# Reshaping a minibinder against prefoldin subunit beta

The target, prefoldin subunit beta from Methanomicrobium (possibly a single domain of it): MSKKTIIEINEKITNLREQLAGSLMSAEKEYRIRFEISDLQYESLQMQINDLHQKLESNQNKILKPPRNENNKSINCKRAIKDFYKQIEHLEMEQQTRIMNTDKERELIEKIKELRLKIQEQEDYLEKQKNIHMQKIK

The starting minibinder, 67 residues long: SKFLKALKKAKSSGSSEDLFDAMDAITEELSKAISELSKNPDDDEALKKFMELKKEFEEIYKAFKAL

The predicted pose of the binder on its target:
């Protein structure tokens, strides 16, 4: 069974909108055309979301030719750690440069603590993978 | 968000026109969020925006299908 392309669906939407703009029609027909447009919009977006998921998975596999002791999860962990450190750096800069009340400062400190815990979780996973690799070298 | 406010307005008014308008608006914004995430797969803010808009889109579509 062939899948419709996103282009074909969007062309149908455009055609239906042209019918709405250029035609005298009953209120019932106008309602049904608008209903069909909404269904096609949903279908098009679900297809775009599926394509996005496939591209994200493909890019991970294509970019990654892992060493024997690393996998896609290890590379995602390293990327997440880098991003968490960037977020912490931004929040610490804001803490140092802005005047804020005690409630706002507490909120900022708690956000930093949460990010450091997320980093620790990722680092623990990477350390476990390193230890498994060291056991295999023996 | 503005889309959940639009949905609330549509439910209280009973207006199918408001739901159709909400569907058009959320479709445009979600398409933009998908494009931005595709260009920047490692951008956590783009991911958050995409996930929020996707959730709002499903709620609006559910209300639309209940018509």

## The site

The binder's second and third helices lay along a helical surface of the target. At one end, target Tyr31 and Phe35 offered aromatic rings beside the charged Arg34 and Asp39. Target Ser38, Gln41 and Tyr42 occupied the middle, and Leu45, Ile49 and Leu52 formed a hydrophobic strip beyond them.

All structures and binding effects described here were computed, not measured. Each mutant was built on and compared with the template, the best design up to that point.

## Around target Asp39 and the hydrophobic strip

The Lys65Val mutant's predicted engagement with the target remained steady. Binder Lys65, on the third helix, had formed a salt bridge with target Asp39, whereas the short, uncharged valine found no lasting partner. The bridge therefore seemed dispensable, perhaps because water competes well for exposed charges. The starting design remained the template.

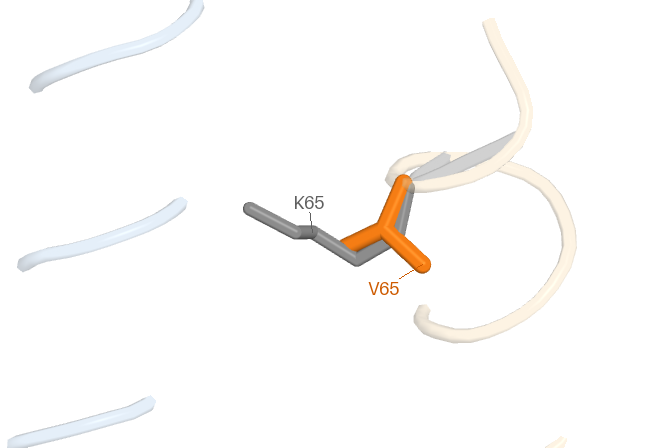
Lys65Val, with no target residue near enough to draw; close-ups show old side chains in gray, new ones in orange and target residues in blue. Here and below, any dashes link polar atoms that lie close in one sampled model; a bond that most other predictions lack is treated as absent in the text.

The Ile34Asn/Phe50Ile/Tyr61Asp mutant was predicted to bind far worse, and it could not be placed reliably on the target. In the template, binder Ile34 and Phe50 had met target Leu52 from neighboring helices, while binder Tyr61 hydrogen-bonded to target Asp39. A polar amide on the hydrophobic strip, a smaller side chain beside it and an acid facing an acid were all plausible liabilities, but their effects could not be separated.

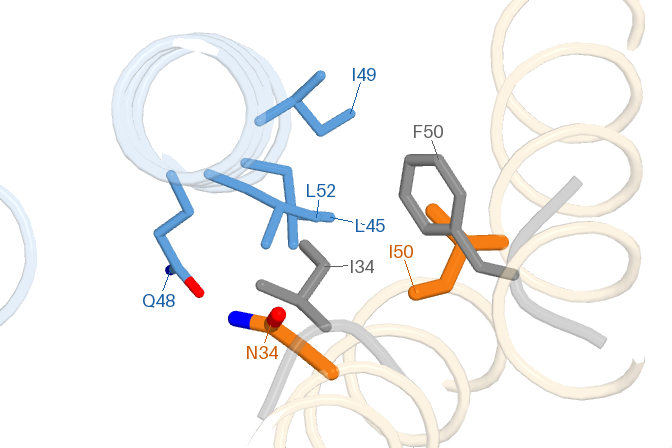
Ile34Asn and Phe50Ile beside target Leu45, Gln48, Ile49 and Leu52.

In the Glu17Gln mutant, the modelled association was about as strong as in the template. Replacing this second-helix acid with an amide reduced its salt bridge with target Arg34 to a glancing touch, while binder Glu58 gained packing against target Tyr42. Position 17 apparently did not need a charge, although removing it gave no reason to change templates.

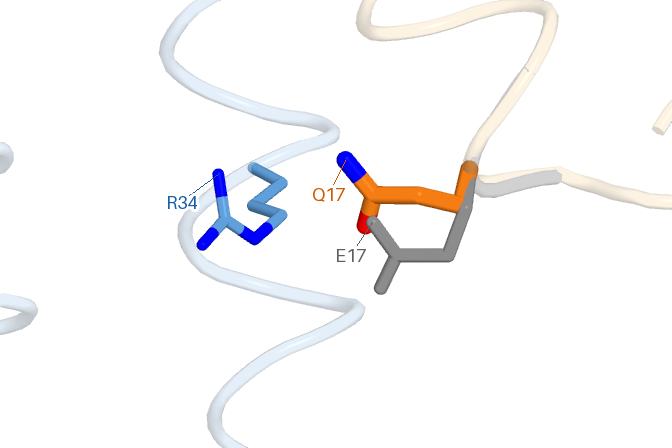
Glu17Gln next to target Arg34.

With Leu37Trp/Pro41Glu/Tyr61Arg, the target was expected to be held far more weakly, and no dependable binding arrangement emerged. Binder Leu37 had rested on target Leu52, the loop residue Pro41 had grazed target Leu56, and Tyr61 had engaged target Asp39 and Tyr42. Tryptophan may have crowded the strip, or losing proline may have loosened the loop, but there were no trustworthy new contacts to test either idea.

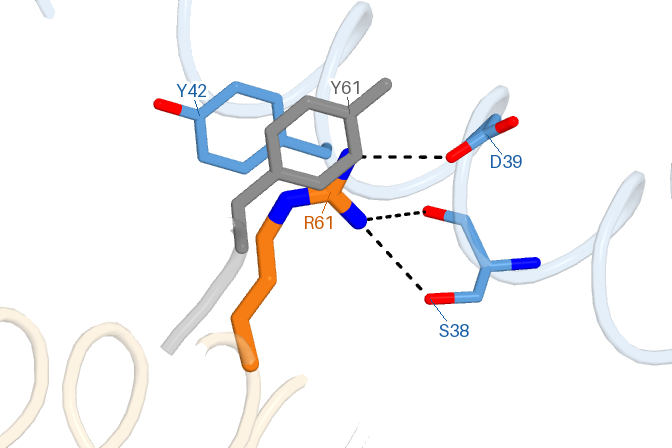
Tyr61Arg with target Ser38, Asp39 and Tyr42.

## Around target Phe35, Arg34 and the binder's loop

Predicted engagement stayed about level in the Met23Leu/Phe64Tyr/Leu67Trp mutant. Binder Tyr64 preserved the old ring's packing on target Phe35 and Ser38, and its hydroxyl allowed hydrogen bonds to Asp39 and the Phe35 backbone. However, the binder shifted, its Tyr61 lost the bond to target Asp39, and its Leu23 only brushed target Ser38, where methionine had packed. The terminal Trp67 hardly reached the target. Gains and losses seemed to cancel, and the template was retained.

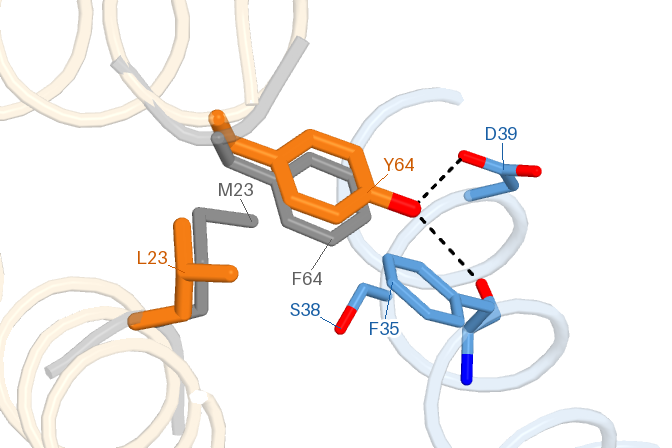
Phe64Tyr and Met23Leu near target Phe35, Ser38 and Asp39.

The Glu17Tyr mutant was predicted to bind about as well as the template. The new ring lay against target Arg34 in place of the salt bridge. Aromatic faces commonly pair with arginine, and here the exchange appeared to be an even one, so it was not adopted.

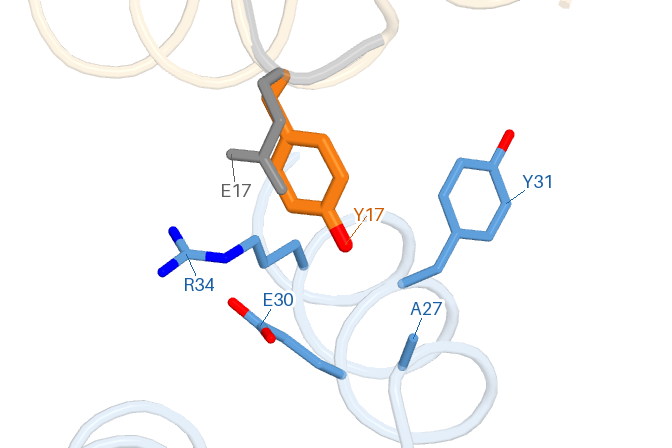
Glu17Tyr among target Ala27, Glu30, Tyr31 and Arg34.

In the Lys65Trp mutant, the computed association was weaker than in the template. The indole packed on target Phe35, giving up the bridge to Asp39. Elsewhere, binder Leu37 reached target Leu56, and binder Glu17 lost its bridge to target Arg34. Since each bridge had been removed singly without harm, the cost may have come from losing both or from accommodating so large a ring.

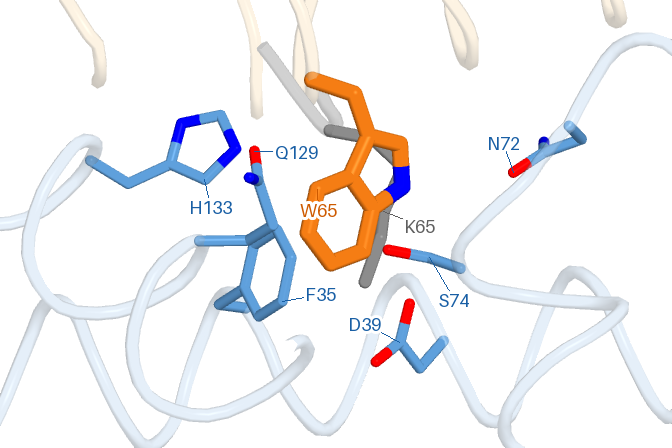
Lys65Trp with target Phe35 and Asp39, along with Asn72, Ser74, Gln129 and His133.

Introducing Asp21Lys/Pro41Gly/Asp42Phe was predicted to loosen the hold on the target. In the binder's loop, Phe42 found target Leu52 and Leu56, which the aspartate had not engaged, but Gly41 made no lasting contact and binder Ile34 came off target Leu52. On the second helix, Lys21 put a positive charge where aspartate had paired with target Arg34. The new hydrophobic contact apparently could not make up for the other changes.

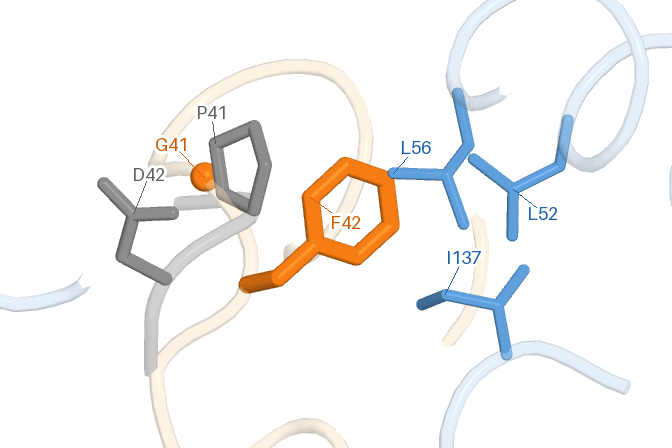
Asp42Phe and Pro41Gly near target Leu52, Leu56 and Ile137.

The Ile34Leu/Asp42Leu/Tyr61His mutant's modelled engagement was about the same, although the binder moved. Binder Leu34 kept target Gln48 but not Leu52, and binder Leu42 reached target Glu70, Gln129 and Lys130. Binder His61, like tyrosine a ring that can donate a hydrogen bond, held on to target Asp39 and Tyr42. Binder Phe20 traded target Tyr31 and Phe35 for Leu20 and Ile37. This rearrangement offered no net advantage, and the starting design stayed in place.

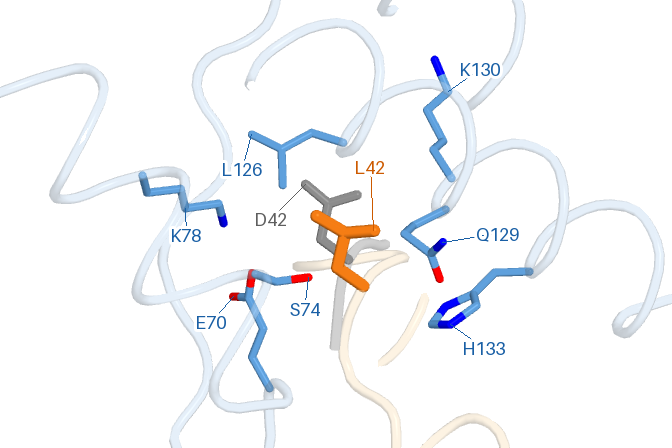
Asp42Leu surrounded by target residues including Glu70, Gln129, Lys130 and His133.

## From target Tyr31 to Tyr42

The Glu17Ile/Phe57Arg/Tyr61Trp mutant was predicted to bind worse. Binder Ile17 lost hold of target Arg34, and Trp61 packed on target Asp39 and Tyr42 without the former hydrogen bond. Binder Arg57 kept phenylalanine's packing on target Tyr42 and Leu45 and added hydrogen bonds to Gln46 and the Tyr42 backbone, while binder Glu58 lost its own bond to Gln46. Holding a charge against that hydrophobic surface may have been costly, though no substitution could be singled out.

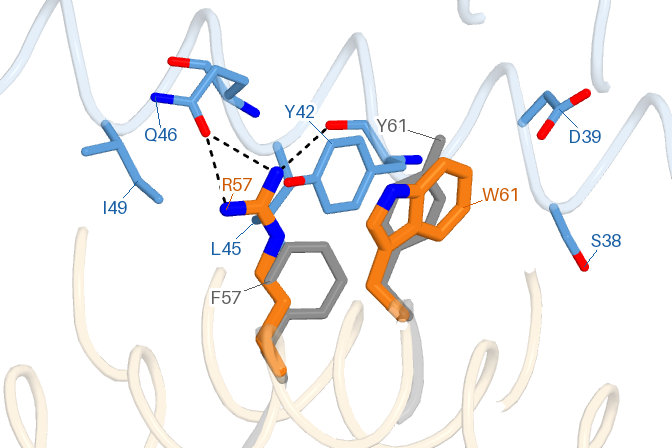
Phe57Arg and Tyr61Trp facing target Asp39, Tyr42, Leu45 and Gln46.

In the Glu17Phe mutant, the modelled association was stronger than in the template. The ring gave up the salt bridge with target Arg34 and settled against Glu30 and Tyr31. Binder Asp24 picked up a bridge to that arginine, and binder Phe64 and Leu67 gained packing on target Asp39 and Phe35, respectively, although binder Tyr61 lost its hydrogen bond. Tyrosine at position 17 had packed only on Arg34, which suggested that a ring without a hydroxyl was better suited to lying against Tyr31. This mutant became the template.

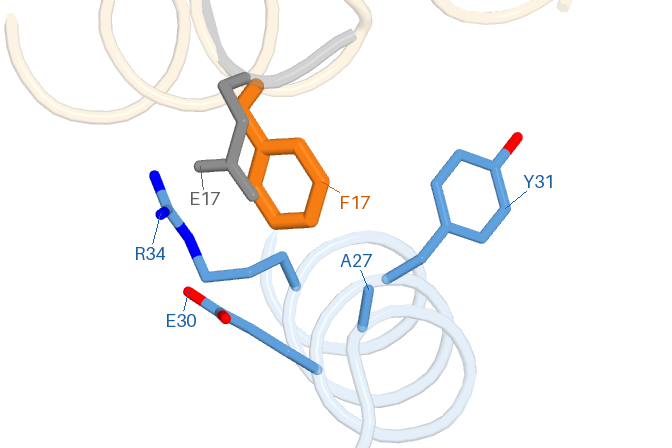
Glu17Phe among target Ala27, Glu30, Tyr31 and Arg34.

Adding Ile34Val/Leu47Met/Phe64Trp was expected to weaken the hold greatly. Locally, little changed: binder Val34 still met target Gln48 and Leu52, Met47 just grazed target Leu56, and Trp64 kept the partners of Phe64. The losses lay on the second helix, where binder Phe17 left target Tyr31 and both Asp21 and Asp24 parted from target Arg34. The bulky indole may have pried that end open, but the contacts did not fully explain the size of the drop.

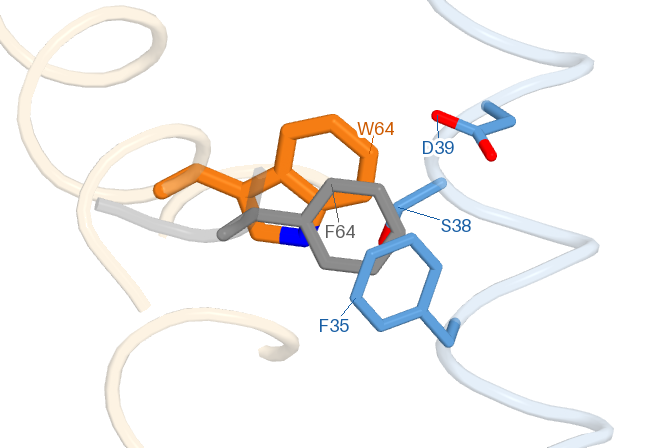
Phe64Trp against target Phe35, Ser38 and Asp39.

The Met23Gln mutant's predicted engagement faded. Binder Gln23 kept methionine's packing on target Ser38 and added a hydrogen bond to it, and binder Tyr61 regained its bond to target Asp39. Yet the binder shifted, again losing the Phe17 contact with target Tyr31 and the bridges to target Arg34. Since leucine had been tolerated earlier, this spot seemed to prefer a nonpolar side chain. The Glu17Phe template was kept.

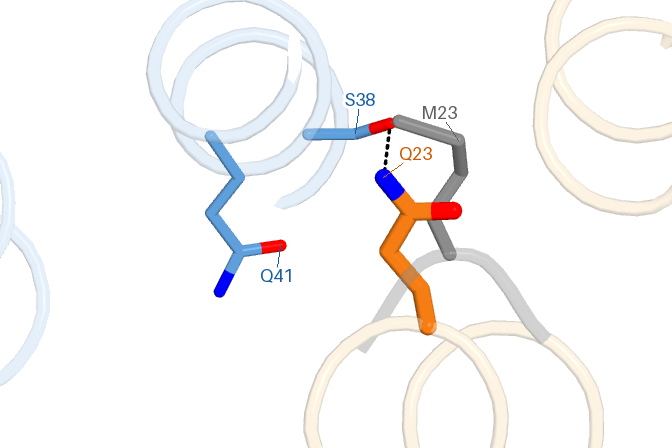
Met23Gln beside target Ser38 and Gln41.

## The third helix and the aromatic patch

The Ser31Thr/Phe57Thr/Phe64Met mutant was predicted to bind better. Binder Thr31, like serine, only skimmed target Leu45 and Gln48. The small Thr57 kept target Tyr42 but released Leu45, and the flexible Met64 retained target Phe35, Ser38 and Asp39. As the binder repositioned, its Met23 gained target Tyr42, Leu37 gained Ile137 and Pro41 gained Leu56, while its Leu67 left target Phe35. Removing two rigid rings may have let the helices seat more closely. No single substitution could claim the gain, and all three entered the template.

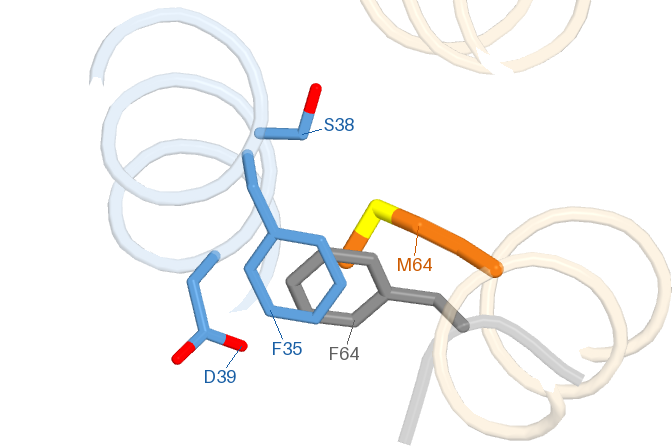
Phe64Met against target Phe35, Ser38 and Asp39.

In the Ser13Ala/Leu19Ile/Tyr61Arg mutant, the predicted association matched the template's. Binder positions 13 and 19 had no lasting target contact before or after. The template's Tyr61 was again hydrogen-bonded to target Asp39, and arginine replaced that bond with a salt bridge while still packing on target Tyr42. This hinted that the earlier collapse involving Tyr61Arg owed more to its companion substitutions, although the template had since changed. The mutant was not carried forward.

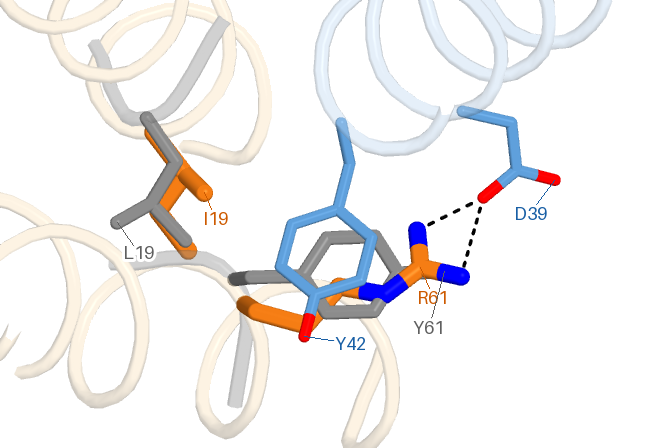
Tyr61Arg and Leu19Ile, with target Asp39 and Tyr42.

With Phe17Leu/Phe20Met/Tyr61Gln, the target was expected to be held more weakly. Binder Leu17 only brushed target Tyr31 and Arg34, where phenylalanine had packed on both and on Glu30. Binder Met20 kept its predecessor's partners, target Tyr31, Arg34 and Phe35, whereas Gln61 retained target Tyr42 but lost Asp39. Thinner coverage of the aromatic patch was a plausible cause, and new contacts with target Arg68 and Lys138 did not compensate.

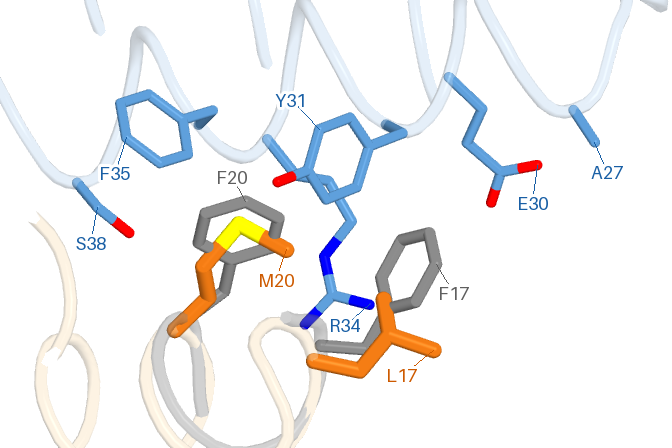
Phe20Met and Phe17Leu facing target Glu30, Tyr31, Arg34 and Phe35.

The Phe17Tyr/Asp21Ser/Leu30Ile mutant's computed engagement declined. As before, binder Tyr17 packed only on target Arg34, and Ser21 could not replace aspartate's salt bridge to it. Binder Ile30 stayed on target Leu45, but the binder shifted and lost packing on target Ile49 and Ile137. Both ends of the interface appeared to suffer, and the template stood.

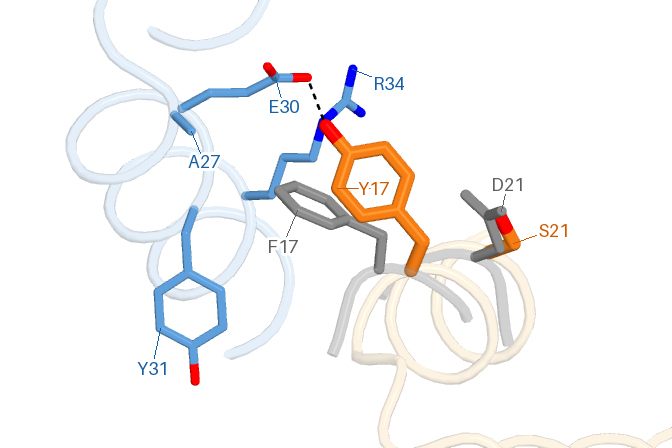
Phe17Tyr and Asp21Ser near target Ala27, Glu30, Tyr31 and Arg34.

## The interface as a whole

The best design carried Glu17Phe/Ser31Thr/Phe57Thr/Phe64Met. Its interface was modelled with confidence, and it was predicted to bind far better than the starting design.

Its sequence: SKFLKALKKAKSSGSSFDLFDAMDAITEELTKAISELSKNPDDDEALKKFMELKKETEEIYKAMKAL

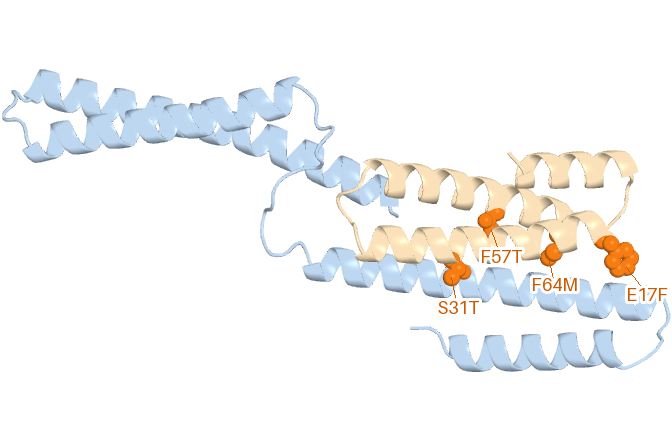
The final complex, with the target in pale blue, the binder in pale orange and the side chains that differ from the start as orange spheres.

The predictions favored a binder that covered target Tyr31 and Phe35 with phenylalanines at positions 17 and 20 and paired Asp21 with target Arg34. Every mutant that lost that pairing fared worse, though always alongside other changes. In the middle, they favored a nonpolar residue at binder position 23, and the best design combined a small Thr57 with a pliable Met64. Binder position 61 accepted tyrosine, histidine or arginine, each able to lie on target Tyr42 and bond to Asp39. Hydrophobic Leu30, Ile34, Leu37 and Phe50 covered the target's strip from Leu45 to Leu52, with the last two also reaching Ile137.

The predictions argued against tryptophan at binder position 65 and glutamine at 23. Less certainly, because these changes came in groups, they also disfavored tryptophan at 37 or 64, a smaller or polar residue at 34, and an acid facing target Asp39. The original salt bridges from binder positions 17 and 65 were individually expendable, and extra hydrogen bonds brought no predicted benefit when packing was lost elsewhere.